The target is a ubiquitin-like domain-containing protein from Coccomyxa.

Target sequence: MQASEDAGNKWVYVKVKRKKSTFFLHIDLTETILEVKAKLQDLIQKDPKEMKLFREGAELQDSLTLADSKVENGDTLALTFALLDEPNSFEEIDITPHDGVGEE

Starting nanobody, numbered sequentially along the chain: QVQLVESGGGLVQAGGSLRLSCAASGAISSLYAMTWFRQAPGKEREFVAAVFLRGDYTTYLPSVKGRFTISRDNAKNTVYLQMSSLKPEDTAVYYCGGATSDVFDENSDNHYWGQGTQVTVSS

Predicted starting complex, target first:
Amino acid sequence: MQASEDAGNKWVYVKVKRKKSTFFLHIDLTETILEVKAKLQDLIQKDPKEMKLFREGAELQDSLTLADSKVENGDTLALTFALLDEPNSFEEIDITPHDGVGEE
Amino acid sequence: QVQLVESGGGLVQAGGSLRLSCAASGAISSLYAMTWFRQAPGKEREFVAAVFLRGDYTTYLPSVKGRFTISRDNAKNTVYLQMSSLKPEDTAVYYCGGATSDVFDENSDNHYWGQGTQVTVSS
């Protein structure tokens, strides 16, 4: 049988940035945003509910997959944390992907 | 412990081709994926391509897709990056990487880096 075996994994590399921190995820596009936060939790030591992820300024929803969220290979996602003294408030996005700001 | 050694960089005219190699040695059975990243002066390190060692899946930065091809030779524990239709904006130091985890930062112990090889594309 000639199988249509292109239903293989949809693994991508995604960069996640917050301020000066840069994280890389090597991840299947069928995983959910919550699962992405869980992987980041292992590295960052923060609860996923204290995280928000953004693509092109739009917040990504925990129950959606990376594919549903239109994440592509090489994308940069923004990460923000909950504010320490305002538990329902989050940081503003602070990343500068691909910019060498500070030259001149 | 994994060692990664890149080679094949150099100076090439725009439109030209180069083939980079990355030889892996040491505890290579721990690797999940082998990767290529690049870094131009004054810029952040940028993902270029990866091959996932389970299932041989490959993935590419969109701007190089169709121009660059990552491949592996399991007998030699070597990964290649065939670069074609090179542009001046491809000028960078190219780093081979080896990941043992599906999440890492650039300075963590769960990702190994080679020394880098310079690619310069002249116009």

All structures and binding effects here are computed, and none has been tested by experiment.

## Design 1

What does V103I + F104M + E106Y do to the binder's CDR3? It comes out behind in the prediction, with no reliable placement on the target. In the parent, the starting design, Val103 rests against target Leu25 and Lys39, Phe104 packs and pairs backbones with target Phe24, and Glu106 grazes that strand. Any of the mutations could disturb this fit.

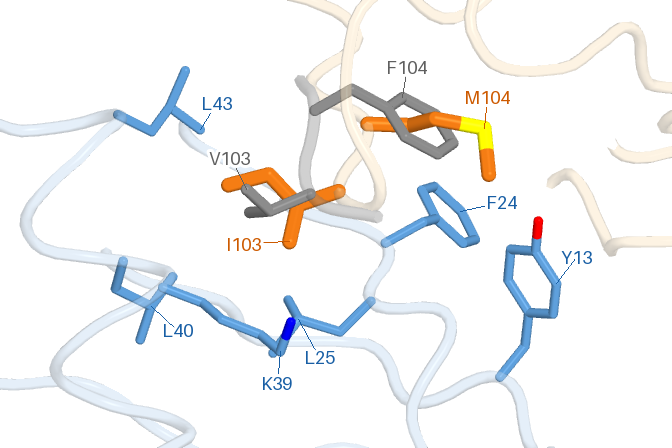
V103I and F104M near target Phe24, Leu25 and Lys39, with old side chains gray, new ones orange and target residues blue. These views use one predicted model apiece and draw its polar contacts as dashes; the text goes by what most predictions agree on, which may be fewer bonds.

## Design 2

How does Y57R + T59S in CDR2 fare? Predicted binding stays about level. Arg57 still leans on target Trp11 but loses the tyrosine's hydrogen bond to its backbone. Ser59 now bonds to that backbone, so loss and gain may cancel.

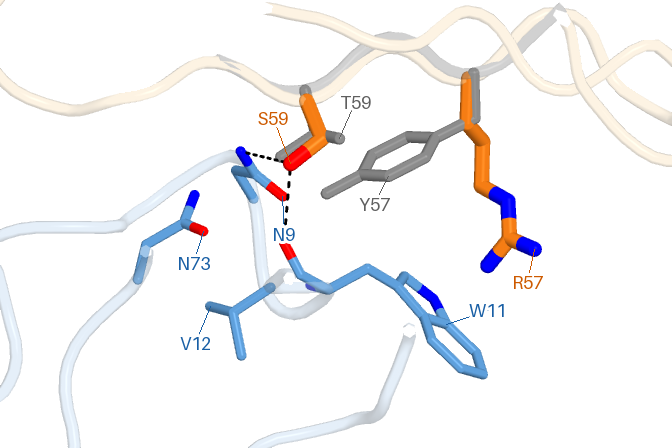
Y57R and T59S near target Trp11 and Asn73, with the old binder laid onto the new pose.

## Design 3

What follows from A33P + T35P + F52L? The set is predicted to impair binding, and the complex becomes uncertain. The parent's Phe52 lies against target Tyr13 and His26, while CDR1 residues Ala33 and Thr35 have no lasting target contact. Proline restricts the backbone and cannot donate a hydrogen bond, so it may distort the binder.

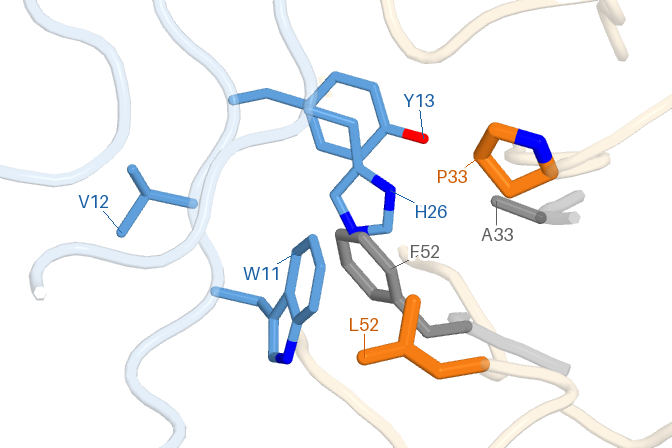
F52L and A33P near target Trp11, Tyr13 and His26.

## Design 4

Does T59S + D105Y + E106D change anything? Expected affinity is much the same, although the pose moves. Ser59 hydrogen-bonds to target Trp11 and Asn73, Tyr105 adds target Ser21 to the existing Phe23 contact, and Asp106 pairs backbones with target Thr22. These contacts do not explain the flat result.

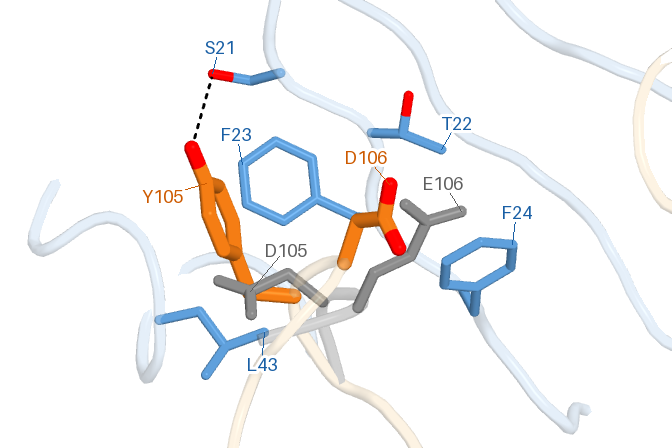
D105Y and E106D near target Ser21, Thr22 and Phe23.

## Design 5

What about Y32W + D102V + V103M? The modelled interaction gets weaker, and no dependable pose emerges. The parent's Asp102 pairs backbones with target His26 and forms a salt bridge with target Lys39, which valine cannot do. A longer side chain at 103, or a bulkier one at the noncontacting position 32, could also matter.

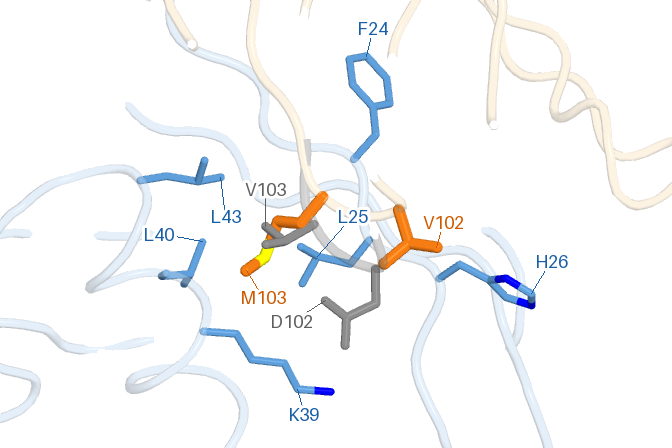
V103M and D102V near target Leu25, His26 and Lys39.

## Design 6

Where does Y57F + D102K + V103F land? It falls behind in the prediction, with its placement unresolved. Phe57 lacks the hydroxyl for bonding to target Trp11. Lys102 would bring positive charge toward target Lys39, and Phe103 may crowd target Leu25.

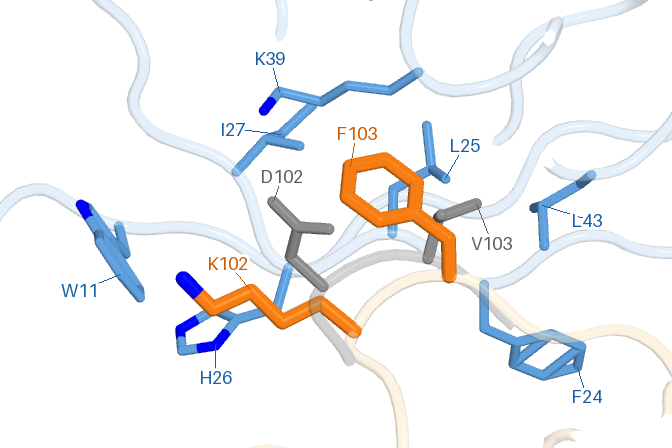
V103F and D102K near target Leu25, His26 and Lys39.

## Design 7

How does F52I + D102Y + F104L compare? It is expected to reduce affinity and yields no trustworthy pose. The binder gives up its charge partner for target Lys39 and the rings that meet target Tyr13, His26 and Phe24. These losses cannot be weighed separately.

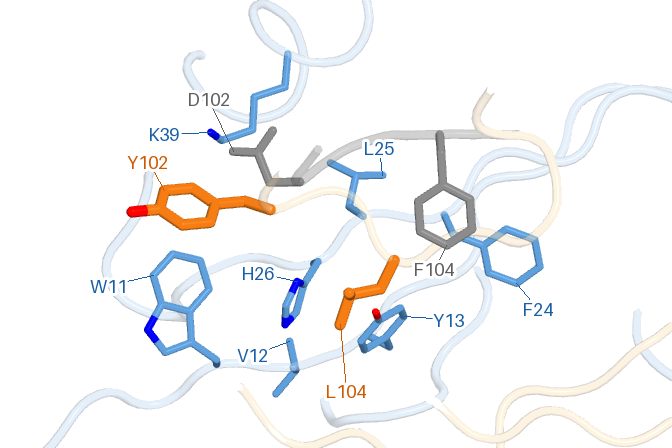
D102Y and F104L near target Phe24, His26 and Lys39, with the variant laid onto the earlier design's pose.

## Design 8

What is the effect of Y57R + D105G + E106D? The prediction hardly moves. Arg57 again keeps the packing on target Trp11 without the hydrogen bond. Gly105 only brushes target Phe23, and Asp106 stays peripheral, suggesting that the original Asp105 side chain contributes little.

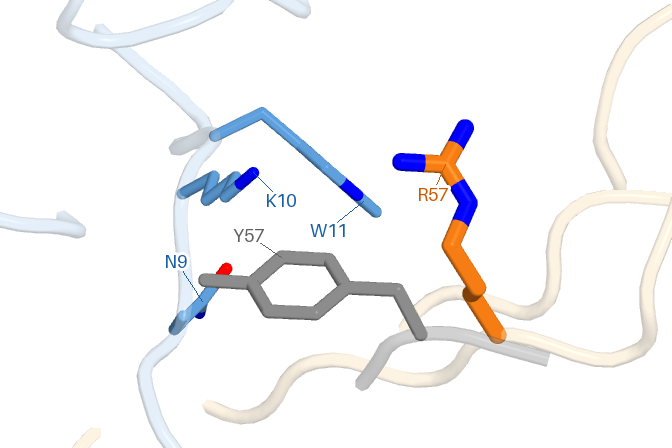
Y57R near target Asn9, Lys10 and Trp11.

## Design 9

What happens with Y32I + D105R? The pair is predicted to improve binding and becomes the parent. Arg105 keeps the contact with target Phe23 and extends to Leu43, plausibly using its long carbon stem. The pose shifts, and binder Thr59 and Glu106 gain hydrogen bonds to the backbones of target Trp11 and Thr22. Position 32 stays out of contact, though an indirect role is possible.

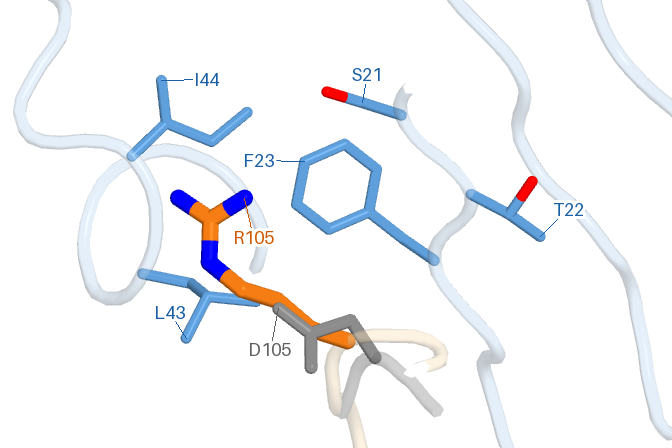
D105R near target Phe23 and Leu43.

## Design 10

How does the binder respond to F52K + Y57S + H111I? The modelled interaction gets much stronger, and this is the new parent. Lys52 keeps the phenylalanine's packing on target Trp11 and adds a salt bridge to target Asp28. Ser57 still touches Trp11 but loses a hydrogen bond to target Asn9, while Ile111 drops a faint contact with target Tyr13.

In the shifted pose, binder Ala33 meets Trp11, and Thr35 and Phe47 meet target His26, although the bridge from binder Glu44 to target Lys15 is lost. The new charge pair and closer seating probably both help, but no mutation is isolated.

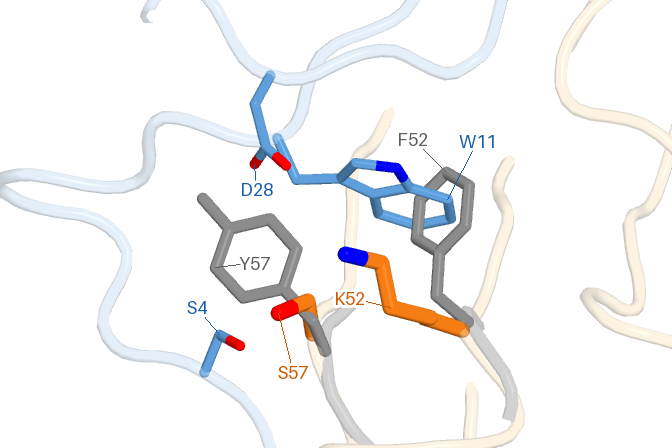
Y57S and F52K near target Trp11 and Asp28, with the old binder laid onto the new pose.

## Design 11

What does D102L + F104M bring? It is predicted to impair binding. Both positions keep their backbone hydrogen bonds, but Leu102 loses the packing and salt bridge with target Lys39. Met104 touches only target Phe24, where the ring also reached His26. Backbone pairing alone seems insufficient.

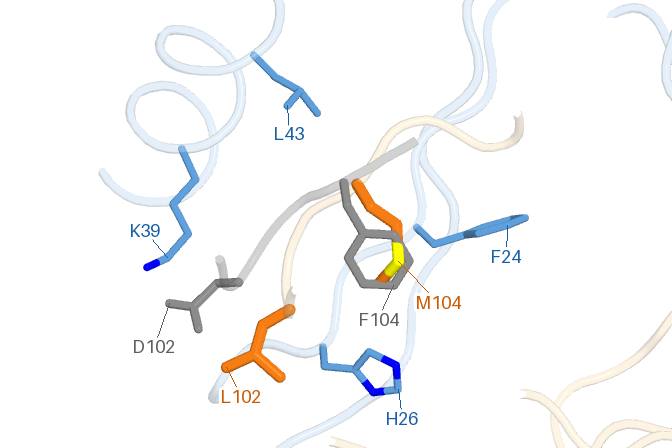
F104M and D102L near target Phe24, His26 and Lys39.

## Design 12

Does V51H + R105K make a difference? Modelled binding is essentially unchanged. His51, like valine, only skims target Trp11. Lys105 holds on to target Phe23 but gives up arginine's contacts with Ser21 and Leu43, which therefore appear dispensable here.

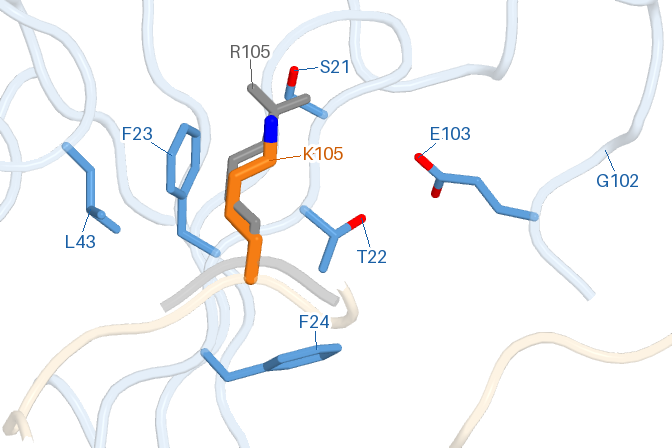
R105K near target Ser21, Phe23 and Leu43.

## Design 13

How does A33N + K52A + T58I turn out? It comes out behind in the prediction. Ala52 reaches neither target Trp11 nor Asp28, and position 58 loses its backbone hydrogen bond to target Asn9. Asn33 trades packing on Trp11 for a hydrogen bond to target His26, apparently too little to compensate.

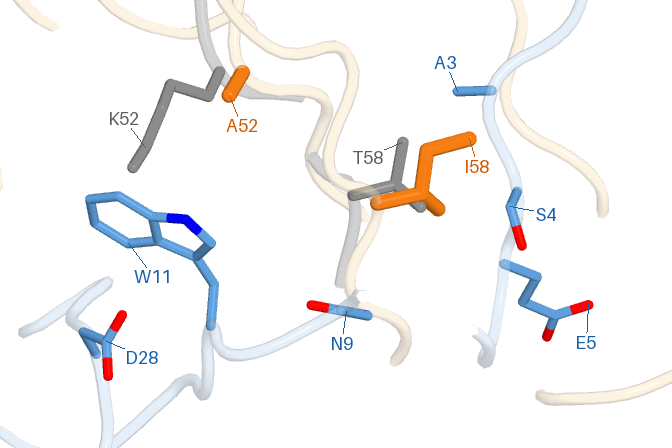
T58I and K52A near target Asn9, Trp11 and Asp28.

## Design 14

What comes of A33I + D102I? Expected affinity holds roughly steady as the pose shifts. Ile33 adds target His26 to its Trp11 contact. Ile102 loses the salt bridge to target Lys39 but still packs against it, and no longer puts negative charge near target Glu31. That bridge thus seems dispensable in some settings.

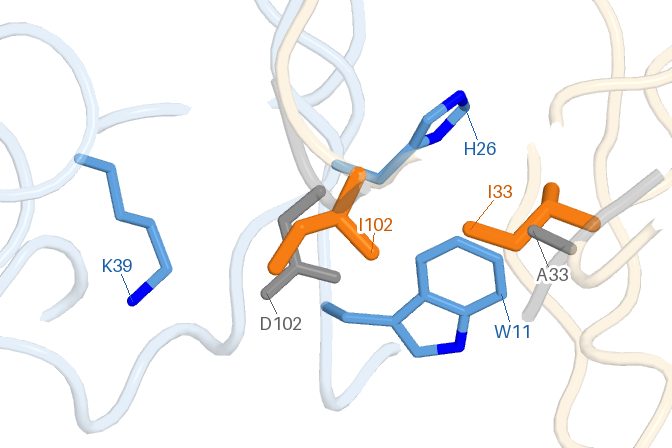
D102I and A33I near target Trp11, His26 and Lys39.

## Design 15

What does D56L + T58Y + D102E do? It is expected to enhance affinity and is carried forward as the parent. Leu56 meets target Met1, where aspartate had no stable contact, and Tyr58 adds packing on target Glu5 while keeping the backbone bond to Asn9. Glu102 retains the contacts with target His26 and Lys39, though its charge now lies near Asp28 as well as Glu31. Binder Thr35 also gains a hydrogen bond to His26. Wider coverage of the target's N-terminus may contribute to the gain.

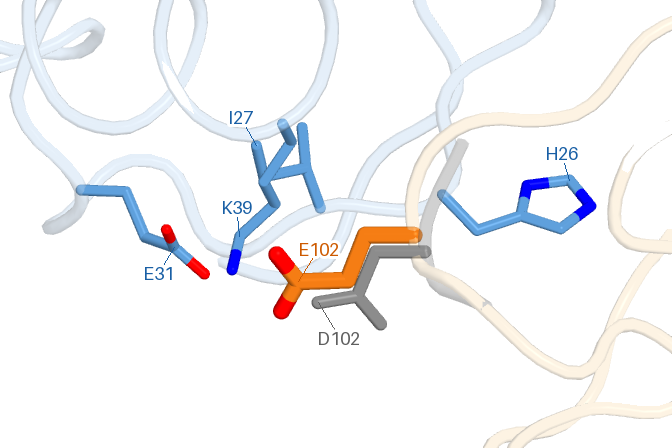
D102E near target His26, Glu31 and Lys39.

## Design 16

Where does A33M + V51M + F104I leave the binder? It comes out far behind in the prediction. Ile104 keeps its hold on target Phe24 but loses His26. Met33 now touches His26, while binder Thr35 loses its packing and hydrogen bond there, and Met51 remains marginal. Disruption around His26 is a plausible cause.

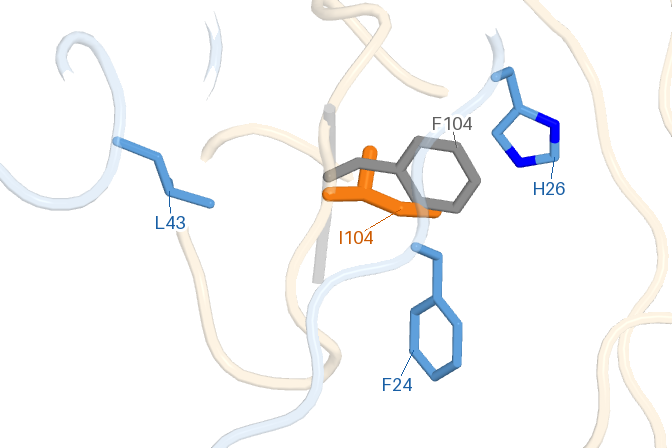
F104I near target Phe24, His26 and Leu43.

## Design 17

How does A50T + F104M + E106V fare? The modelled interaction gets much weaker. Ala50 nestles against target Trp11 and His26, whereas Thr50 only grazes His26. Met104 loses packing on target Phe24, and binder Lys52 loses its bridge to target Asp28. Val106 gains backbone pairing with target Thr22, which seemingly cannot offset these losses.

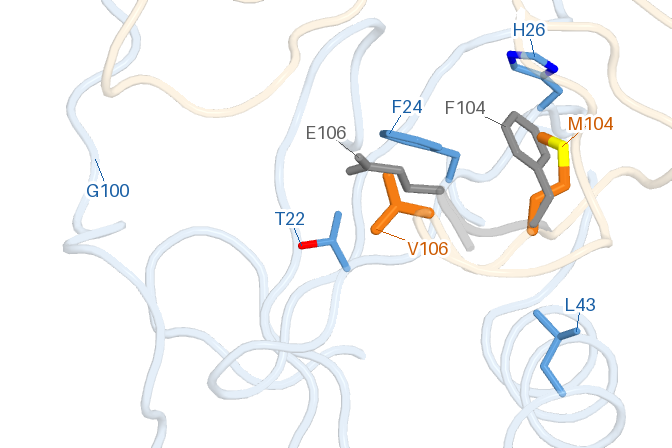
F104M and E106V near target Thr22, Phe24 and His26.

## Design 18

What is the result of A50R + S57L? It is predicted to impair binding severely, leaving the pose in doubt. Both small parent residues sit against target Trp11, and Ala50 also meets His26. Arginine probably needs more room than position 50 offers, though Leu57 may share responsibility.

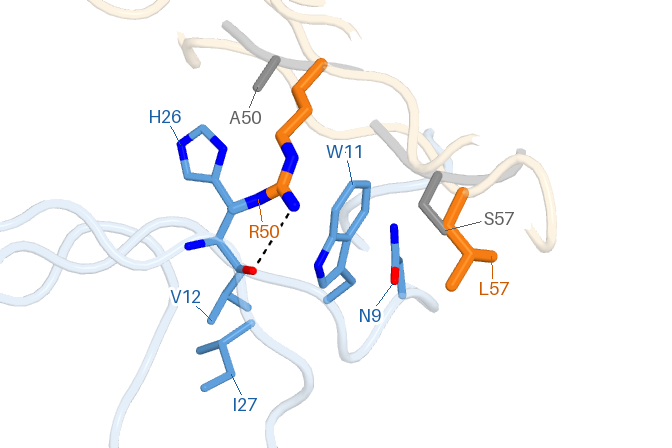
A50R and S57L near target Trp11 and His26.

## Design 19

What happens with V51I + K52E + D109A? The set is expected to reduce affinity. Glu52 still packs on target Trp11, but its negative charge cannot pair with target Asp28. Ala109 largely withdraws from target Leu43, Ile51 makes no lasting contact, and binder Thr35 lets go of target His26. Charge reversal is a likely contributor, alongside the lost packing.

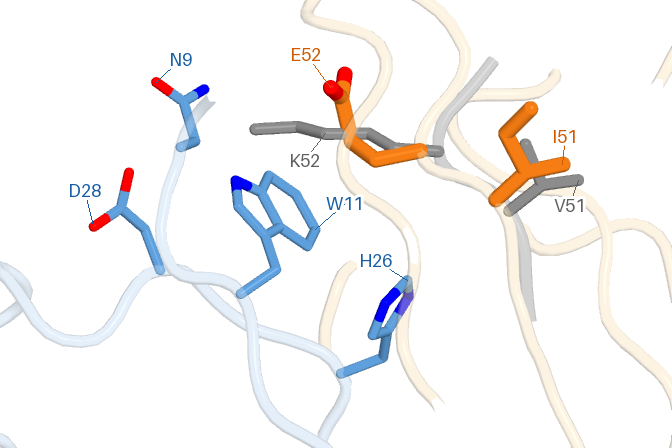
K52E and V51I near target Trp11, His26 and Asp28.

## What the predictions favor

Design 15 is the best overall, with a confidently modelled interface and far stronger predicted binding than the start. It carries Y32I + F52K + D56L + Y57S + T58Y + D102E + D105R + H111I.

Final sequence: QVQLVESGGGLVQAGGSLRLSCAASGAISSLIAMTWFRQAPGKEREFVAAVKLRGLSYTYLPSVKGRFTISRDNAKNTVYLQMSSLKPEDTAVYYCGGATSEVFRENSDNIYWGQGTQVTVSS

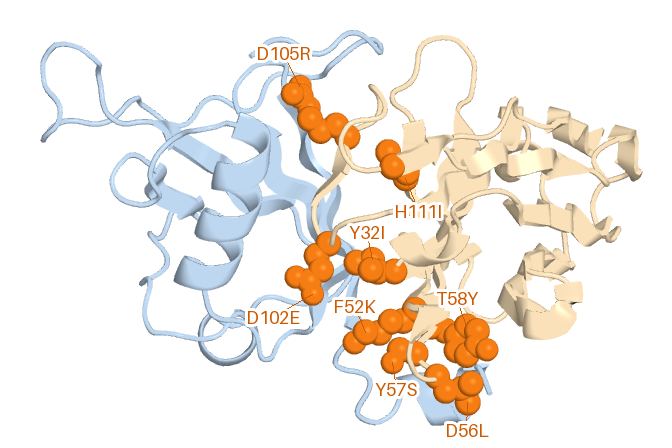
The final complex, with the target pale blue, the binder pale orange and side chains that differ from the start as orange spheres.

The predictions favor a CDR3 that pairs backbones with target Phe24 and His26 through binder positions 104 and 102. They favor phenylalanine at 104, covering both target rings, and valine at 103 against target Phe23, Leu25 and Lys39. Every design replacing either falls behind, though always with other mutations present. An acidic residue at 102 suits Lys39, but isoleucine is tolerated alongside A33I. Position 105 is permissive, with arginine packing on target Phe23 and Leu43 and bridging to the target's Glu104.

Around target Trp11 and His26, the preferred binder has alanine at 50, threonine at 35 and a lysine at 52 that reaches target Asp28, supported by framework Phe37 and Phe47 on nearby aromatic residues. Serine suffices at 57, while Leu56 and Tyr58 extend the interface to target Met1 and Glu5.

As far as these combined mutations show, the changes to avoid are bulk at binder position 50, prolines at 33 and 35, negative charge facing target Asp28, positive charge facing target Lys39, and loss of the ring at binder position 104.